# Side-chain replacements in a nanobody modelled against TrmB

The target was the sugar-specific transcriptional regulator TrmB from Methanoregula, or possibly one domain of it.

Target sequence: MPCDLTGMEIQILYILYRNKNFKASAGYHSKKLKKILRKKYDQDYSNAIATLKNRGYVATIRKDDPKYYICDLAKTWSVLNEHGLNVTPLGGGRTHHLD

The binder was a 126-residue nanobody.

Starting sequence: EVQLVESGGGLVQAGDSLRLSCTASGRTSSIYGMAWFRQAPGKEREFVSVIQLRIGLTDYADSVRGRFSISADSAKNTVYLQMNSLKPEDTAVYYCAVFTKDILDFDNIEKYIDHWGQGTQVTVSS

Backbone model:
Amino acid sequence: MPCDLTGMEIQILYILYRNKNFKASAGYHSKKLKKILRKKYDQDYSNAIATLKNRGYVATIRKDDPKYYICDLAKTWSVLNEHGLNVTPLGGGRTHHLD
Amino acid sequence: EVQLVESGGGLVQAGDSLRLSCTASGRTSSIYGMAWFRQAPGKEREFVSVIQLRIGLTDYADSVRGRFSISADSAKNTVYLQMNSLKPEDTAVYYCAVFTKDILDFDNIEKYIDHWGQGTQVTVSS
Repeated sequence: MPCDLTGMEIQILYILYRNKNFKASAGYHSKKLKKILRKKYDQDYSNAIATLKNRGYVATIRKDDPKYYICDLAKTWSVLNEHGLNVTPLGGGRTHHLD
Repeated sequence: EVQLVESGGGLVQAGDSLRLSCTASGRTSSIYGMAWFRQAPGKEREFVSVIQLRIGLTDYADSVRGRFSISADSAKNTVYLQMNSLKPEDTAVYYCAVFTKDILDFDNIEKYIDHWGQGTQVTVSS
């Protein structure tokens, strides 16, 4: 089922994709993600991150003050588009960001 | 061009509820989010609530958190502000506002507002 992720999991993927957090050196701080997500960020956020990591969508190489990045761009692009979020596929050069 | 029409204001007693509506028309496909601001007499306009419509992110000023709730009906191009447990200090003109950039960090959201409504008066008597 391509739409079995929760709303917060989709929100996290949208934020990371929009910010172009596509590799470990370009990760996005967990503190900033929590700030953007504001709603129920303690337990719901931790569960959403764990799900995204377990399903191979996001990763981090830092234990303290984690910075998350998308580790499977094709899978992430597919789930975002199936949710109607119409993100640009990863391409060469200047086509990777619209909207 | 985007036009905004607020409605739902009025005079109520402390503890009452009101629901404000803001309907957008014109080039509504450019709207990424909508916000509510308010201005009491003699005071500066202040942020109340915001919703980013692509992924449903919301935020609230601390003074209204837990009492006010923002929601949207995309089919009607309408955003609502449900105001519960109203207090005399909530008395103000409430303004609907829109932003047309994909803003996800709502700090200083006022600087990103592209269009403002004319406002609706909310008066809360004790």

The site comprised the target's helical residues Gln11, Tyr14, Ile15, Arg18, Asn19, Lys32, Lys35, Ile36 and Leu37 and loop residues Tyr28, Arg38, Leu85 and Leu98. The nanobody engaged this partly hydrophobic, strongly basic surface through its CDR2 and CDR3 loops. Both chains were numbered sequentially, without an antibody numbering scheme.

All structures were computed, and every binding outcome was a prediction from the modelled interface, not a measurement. Each step modified the best design so far, called the template, and was compared with it.

## 1. K101R

The CDR3 replacement K101R was predicted to leave binding about the same. Neither lysine nor arginine made steady contact with the target, and the charge was conserved. Binder Leu57 lost its contact with target Leu37 at no evident cost. The template was kept.

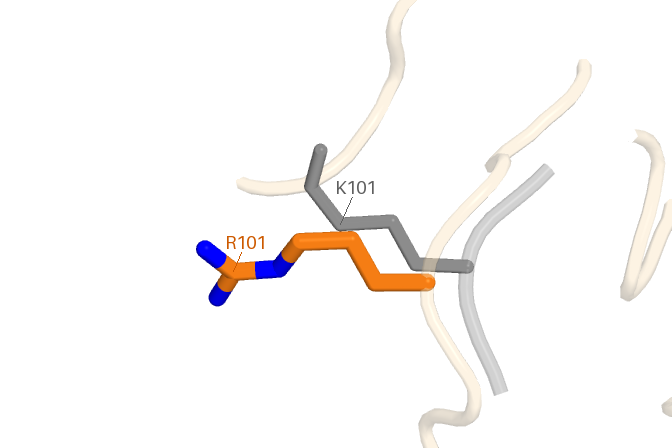
K101R, with no target residue near enough to draw; close-ups show old side chains in gray, new ones in orange and target residues in blue. Each close-up shows one of several predicted models, with close polar atoms joined by dashes; a bond that most other predictions lack is treated as absent in the text.

## 2. I55K

I55K, in CDR2, was predicted to weaken binding and was dropped. The isoleucine had rested against target Gln11, Tyr14 and Leu85, with a backbone hydrogen bond to Gln11. The variant could not be placed reliably, perhaps because a charged side chain suited this largely nonpolar patch poorly.

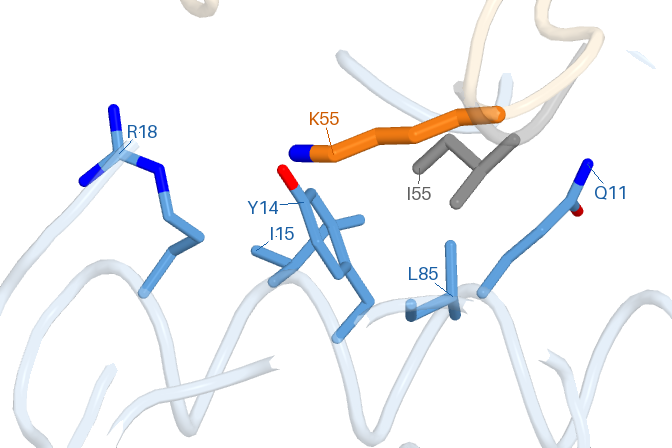
I55K overlaid on the template's pose, near target Gln11, Tyr14 and Leu85.

## 3. R54F

With R54F, also in CDR2, binding was predicted to weaken. The arginine had lain against target Leu85 and hydrogen-bonded to its backbone. Phenylalanine gave no dependable pose, and its rigid ring may have fitted this position badly. The template stood.

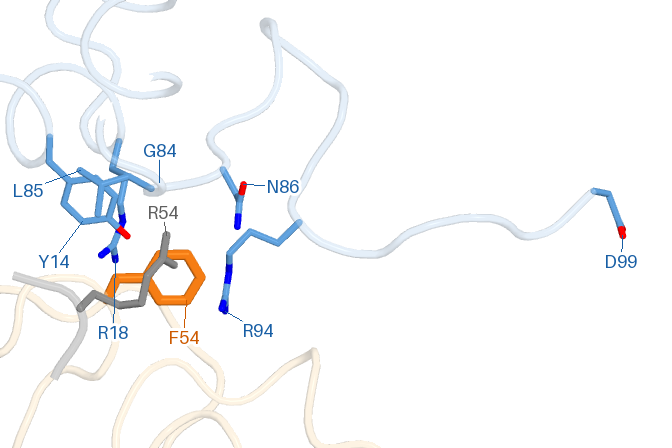
R54F beside target Tyr14, Arg18 and Leu85.

## 4. T100L and L104W

Together, the CDR3 replacements T100L and L104W were predicted to strengthen binding. Position 100 had no steady target contact before or after. Binder Leu104 had touched target Ile15 and Ile36, whereas tryptophan spread across Ile15, Arg18 and Asn19 and hydrogen-bonded to Tyr28. The pose shifted: binder Asp105 gained a salt bridge to target Lys32, and binder Asp102 lost its backbone hydrogen bond to target Arg18.

The broad indole ring, with its hydrogen-bond donor, plausibly suited this mixed surface, although neither replacement was tested alone. The pair entered the template.

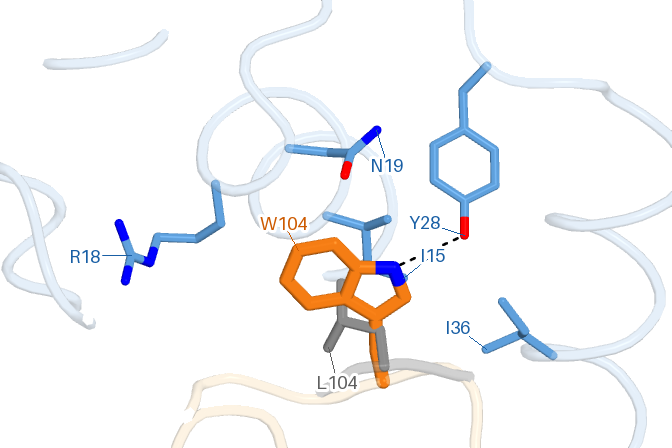
L104W among target Ile15, Arg18, Asn19, Tyr28 and Ile36, with the old binder overlaid on the new pose.

## 5. D59N

D59N, in CDR2, was predicted to weaken binding greatly. The aspartate, initially paired with target Arg38, formed a salt bridge with target Lys39 in the shifted template. Asparagine kept the size but removed the charge, and no reliable pose remained, suggesting that the charge mattered. It was discarded.

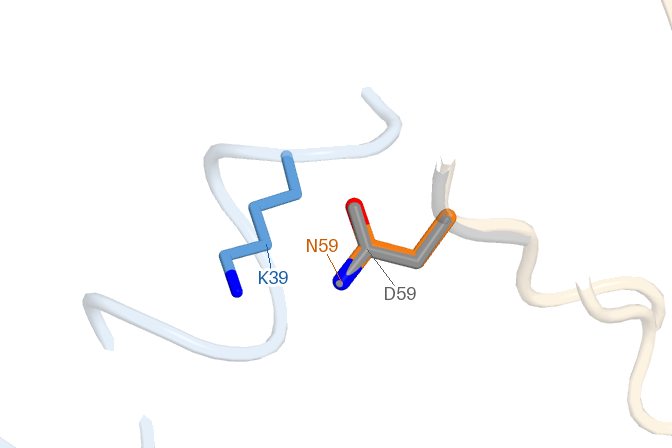
D59N next to target Lys39, overlaid on the template's pose.

## 6. S29Y, Y32H, R54K and G56Y

Combining S29Y and Y32H in CDR1 with R54K and G56Y in CDR2 was predicted to weaken binding sharply. Binder Ser29 and Gly56 had lacked steady contacts, and binder Tyr32 had only grazed target Tyr14 and Arg18. Binder Arg54 had touched target Tyr14 and Leu85, hydrogen-bonding to the former. The variant's placement was uncertain, no single cause could be identified, and the template was retained.

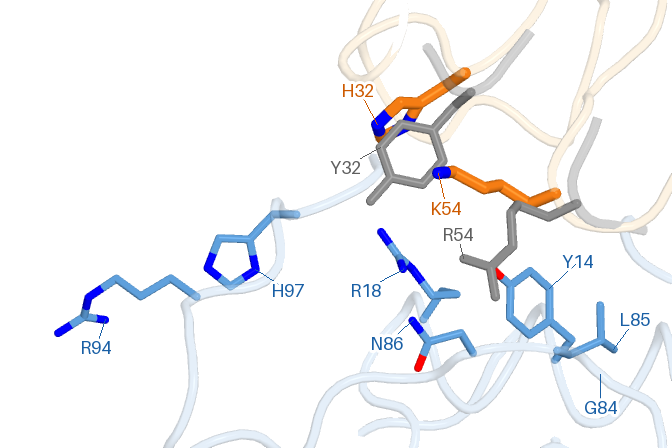
R54K and Y32H near target Tyr14, Arg18 and Leu85.

## 7. Y32R and D105Y

Y32R in CDR1 and D105Y in CDR3 were jointly predicted to weaken binding severely. Binder Tyr32 had been marginal, but binder Asp105 had paired with target Lys32 and leaned on Ile36. Removing an acid while adding a base plausibly disfavored this positive surface. No credible complex emerged, and both were rejected.

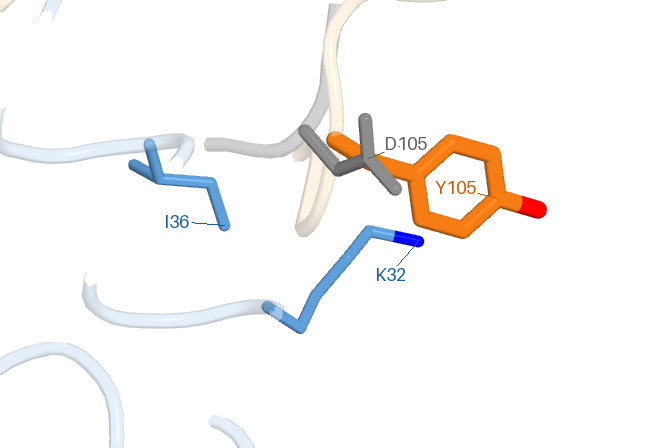
D105Y beside target Lys32 and Ile36, overlaid on the template's pose.

## 8. Q52H

The CDR2 replacement Q52H was predicted to strengthen binding. Glutamine had only brushed target Tyr14, while histidine settled against it, its compact ring perhaps offering a better packing surface. The pose shifted again: binder Tyr32 gained a hydrogen bond to target Arg18, binder Lys101 reached target His96, and binder Arg54 drew back from target Tyr14 and Leu85. His52 joined the template.

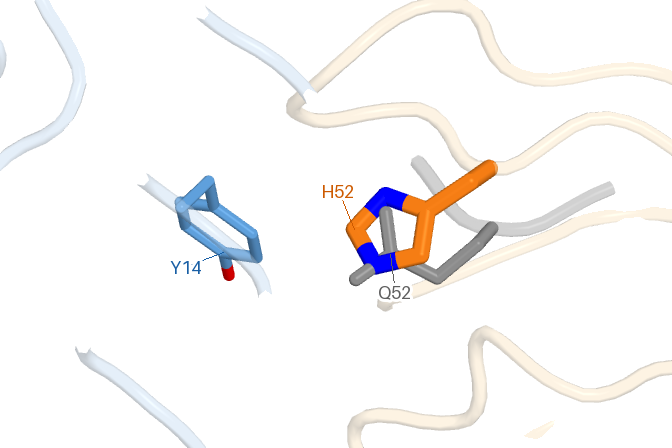
Q52H beside target Tyr14.

## 9. D59Y, D102E, D105I and Y112R

D59Y in CDR2, with D102E, D105I and Y112R in CDR3, was predicted to weaken binding heavily. Binder Asp59, Asp102 and Asp105 had formed salt bridges with target Arg38, Arg18 and Lys32, respectively, while binder Tyr112 had scarcely reached target Asp99. The variant had no trustworthy pose, probably reflecting lost or displaced negative charges, though their effects were not separable. The template was kept.

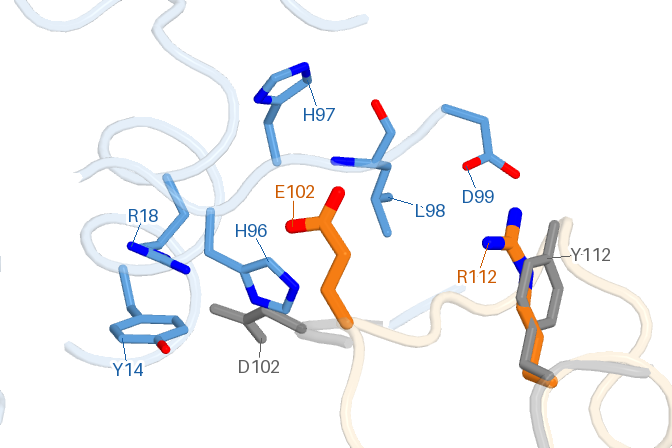
D102E and Y112R near target Tyr14, Arg18, His96 and Asp99, overlaid on the template's pose.

## 10. I103V

For I103V, in CDR3, predicted binding was essentially unchanged. The shorter valine gave up isoleucine's contact with target Leu98. Binder Lys101 also left target His96, while binder Asp107 gained a salt bridge to target Arg38. The lost contacts were apparently minor or compensated, and Ile103 was retained.

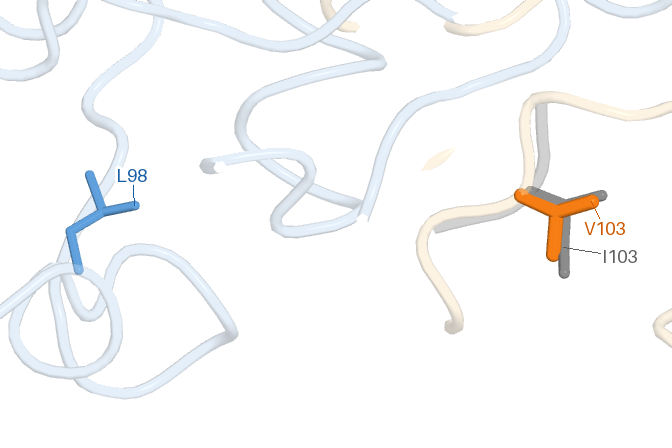
I103V next to target Leu98.

## 11. R54Y, D102E, W104D and D105L

Binding was predicted to weaken drastically with R54Y in CDR2 and D102E, W104D and D105L in CDR3. Binder Arg54 had been only lightly engaged, but binder Asp102 and Asp105 had paired with target Arg18 and Lys32. Binder Trp104 had covered target Ile15, Arg18, Asn19, Ile36 and Leu98 and hydrogen-bonded to Tyr28. A small acid was unlikely to replace that packing, though it was only one possible cause. The variant found no convincing pose and was dropped.

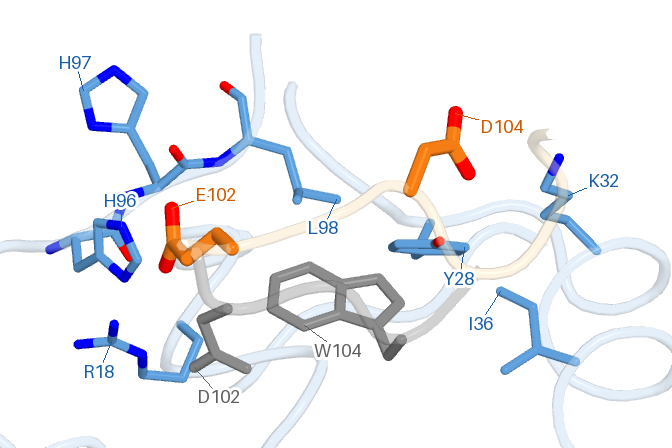
D102E and W104D near target Arg18, Tyr28 and Ile36, overlaid on the template's pose.

## 12. R54L, G56S, K101R and N108G

R54L and G56S in CDR2, together with K101R and N108G in CDR3, were predicted to strengthen binding. Leucine at 54 nestled against target Tyr14, which arginine had merely skimmed. Position 56 still only grazed target Gln11, and position 108 remained without steady contact. Binder Arg101 lost the lysine's contact with target His96 and salt bridge to Asp99.

Trading a loosely engaged positive charge for aliphatic packing may have helped, but Leu54 was not tested alone. All four replacements were carried forward.

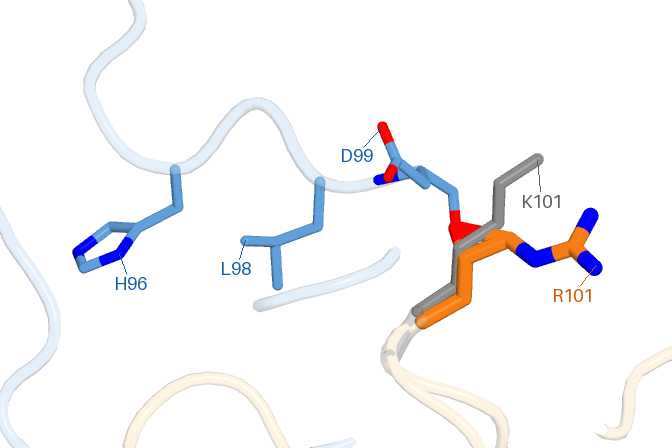
K101R near target His96, Leu98 and Asp99.

## 13. S56G, W104F, G108N and K111R

S56G in CDR2, combined with W104F, G108N and K111R in CDR3, was predicted to weaken binding substantially. Position 56 stayed marginal, and positions 108 and 111 made no steady contacts. Phenylalanine at 104 touched target Tyr14, Ile15, Arg18 and Ile36 but lacked tryptophan's Asn19 contact and Tyr28 hydrogen bond.

In the shifted pose, binder Asp105 left target Lys32 and Ile36, while binder Ser29 gained a backbone hydrogen bond to target Arg94. The CDR3 losses offered a likely explanation, although the other replacements could have contributed. The template stood.

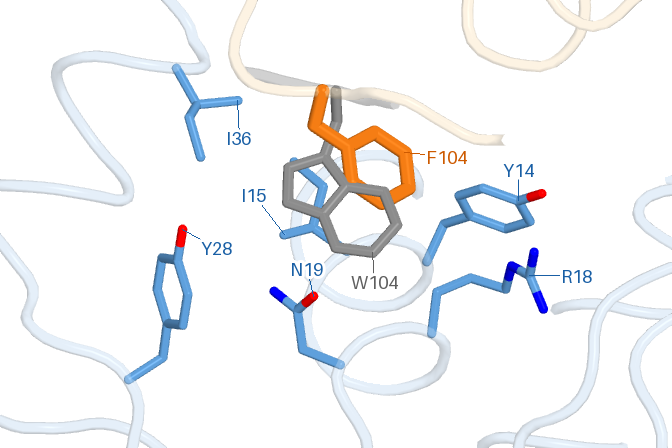
W104F among target Tyr14, Ile15, Arg18, Asn19, Tyr28 and Ile36.

## 14. L54W and L57H

The CDR2 pair L54W and L57H was predicted to weaken binding markedly. Binder Leu54 had contacted target Tyr14, and binder Leu57 target Gln11 and Leu37. A bulky ring at 54 or a polar one at 57 may have spoiled this fit. The variant could not be positioned reliably, and both leucines were kept.

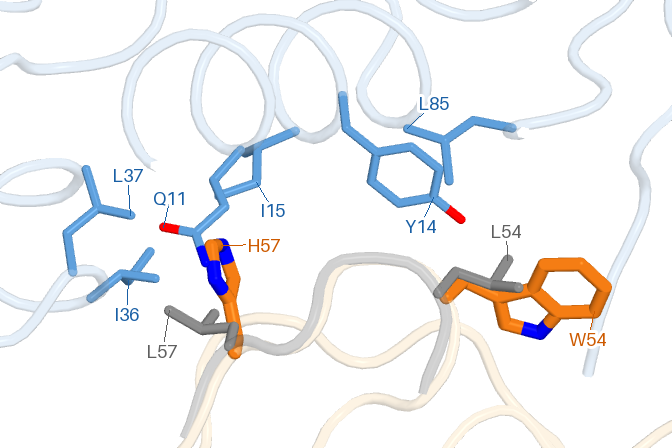
L57H and L54W near target Gln11, Tyr14, Leu37 and Leu85, overlaid on the template's pose.

## 15. H52F, L54Y, W104Y and D107Q

H52F and L54Y in CDR2, with W104Y and D107Q in CDR3, were predicted to weaken binding greatly. They altered the binder's His52 and Leu54 contacts with target Tyr14, its indole beside target Tyr28 and its Asp107 salt bridge to target Lys35. With no dependable pose, the loss could not be apportioned. None was adopted.

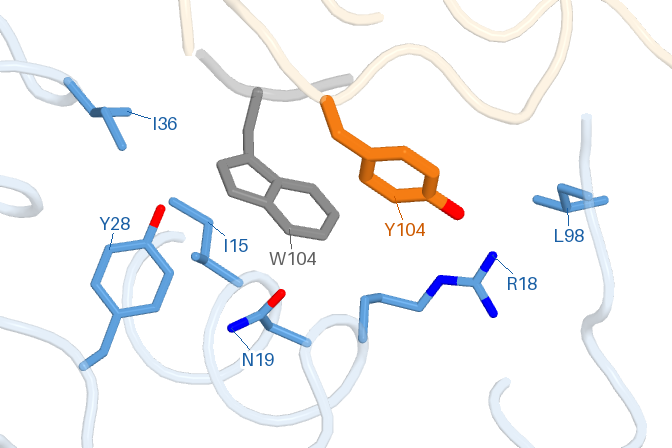
W104Y near target Ile15, Arg18, Asn19 and Tyr28, overlaid on the template's pose.

## 16. L54E, L57H, W104Y and D105M

With L54E and L57H in CDR2 and W104Y and D105M in CDR3, binding was predicted to weaken severely. The binder's leucines, which had met target Tyr14, Gln11 and Leu37, became charged or polar. Its indole gave way to a smaller ring, and the acid facing target Lys32 was removed. Any of these could have accounted for the unresolved pose. The template was retained.

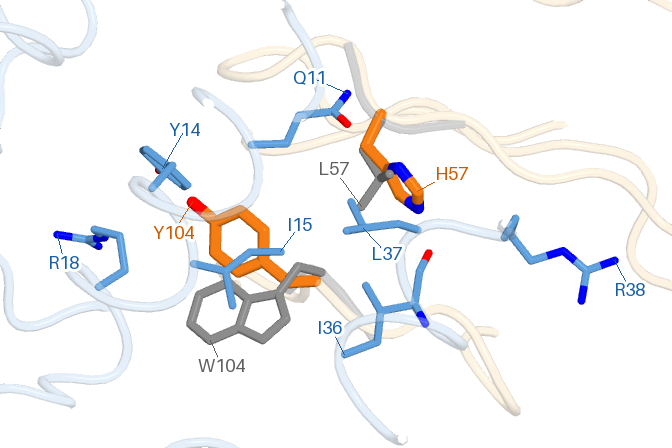
W104Y and L57H near target Gln11, Ile15, Arg18 and Leu37, overlaid on the template's pose.

## 17. D102Q

D102Q, in CDR3, was predicted to weaken binding sharply. The aspartate had lain against target Tyr14 and Arg18, hydrogen-bonding to the first and forming a salt bridge with the second. Longer, neutral glutamine yielded no reliable complex, suggesting that charge, reach or both mattered. Asp102 was kept.

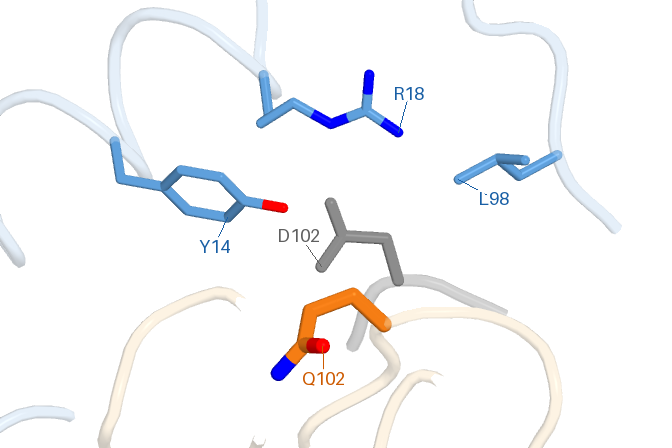
D102Q near target Tyr14, Arg18 and Leu98, overlaid on the template's pose.

## 18. I55P

The CDR2 replacement I55P was predicted to weaken binding profoundly. Isoleucine had still contacted target Gln11, Tyr14 and Leu85, with its backbone hydrogen bond to Gln11. Proline, which constrains the backbone and lacks an amide hydrogen, may have disrupted both packing and bonding. No credible pose remained, and it was rejected.

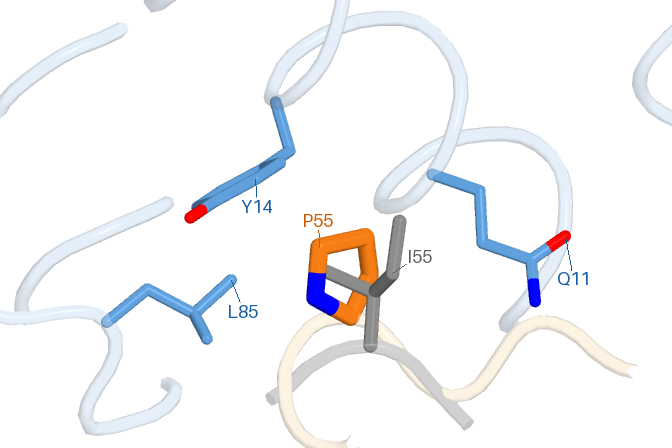
I55P near target Gln11, Tyr14 and Leu85, overlaid on the template's pose.

## The best design and the target's preferences

The best design came from step 12 and carried Q52H, R54L, G56S, T100L, K101R, L104W and N108G. It was predicted to bind far more strongly than the start, with a confidently modelled interface.

Final sequence: EVQLVESGGGLVQAGDSLRLSCTASGRTSSIYGMAWFRQAPGKEREFVSVIHLLISLTDYADSVRGRFSISADSAKNTVYLQMNSLKPEDTAVYYCAVFLRDIWDFDGIEKYIDHWGQGTQVTVSS

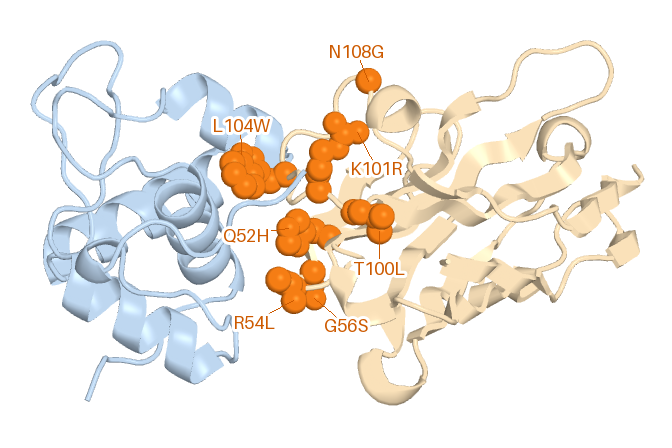
The final complex, with the target in pale blue, the binder in pale orange and side chains differing from the start as orange spheres.

The predictions favored close packing around target Tyr14 by binder His52, Leu54 and Ile55, with binder Leu57 covering target Gln11 and Leu37. In CDR3 they favored tryptophan at 104, spanning target Ile15, Arg18 and Asn19 and hydrogen-bonding to Tyr28, although every change there came with others.

They also favored acids facing the target's bases: binder Asp59 with Arg38, Asp102 with Arg18, Asp105 with Lys32 and Asp107 with Lys35. Single replacements supported Asp59 and Asp102 most directly. In the binder's framework, Asp62 also paired with target Arg38, while Arg65 placed a like charge nearby.

Conservative changes at binder positions 101 and 103 were tolerated. The predictions disfavored neutralizing the interface aspartates, placing lysine or proline at 55, introducing aromatic rings at 54 and substituting smaller side chains for Trp104.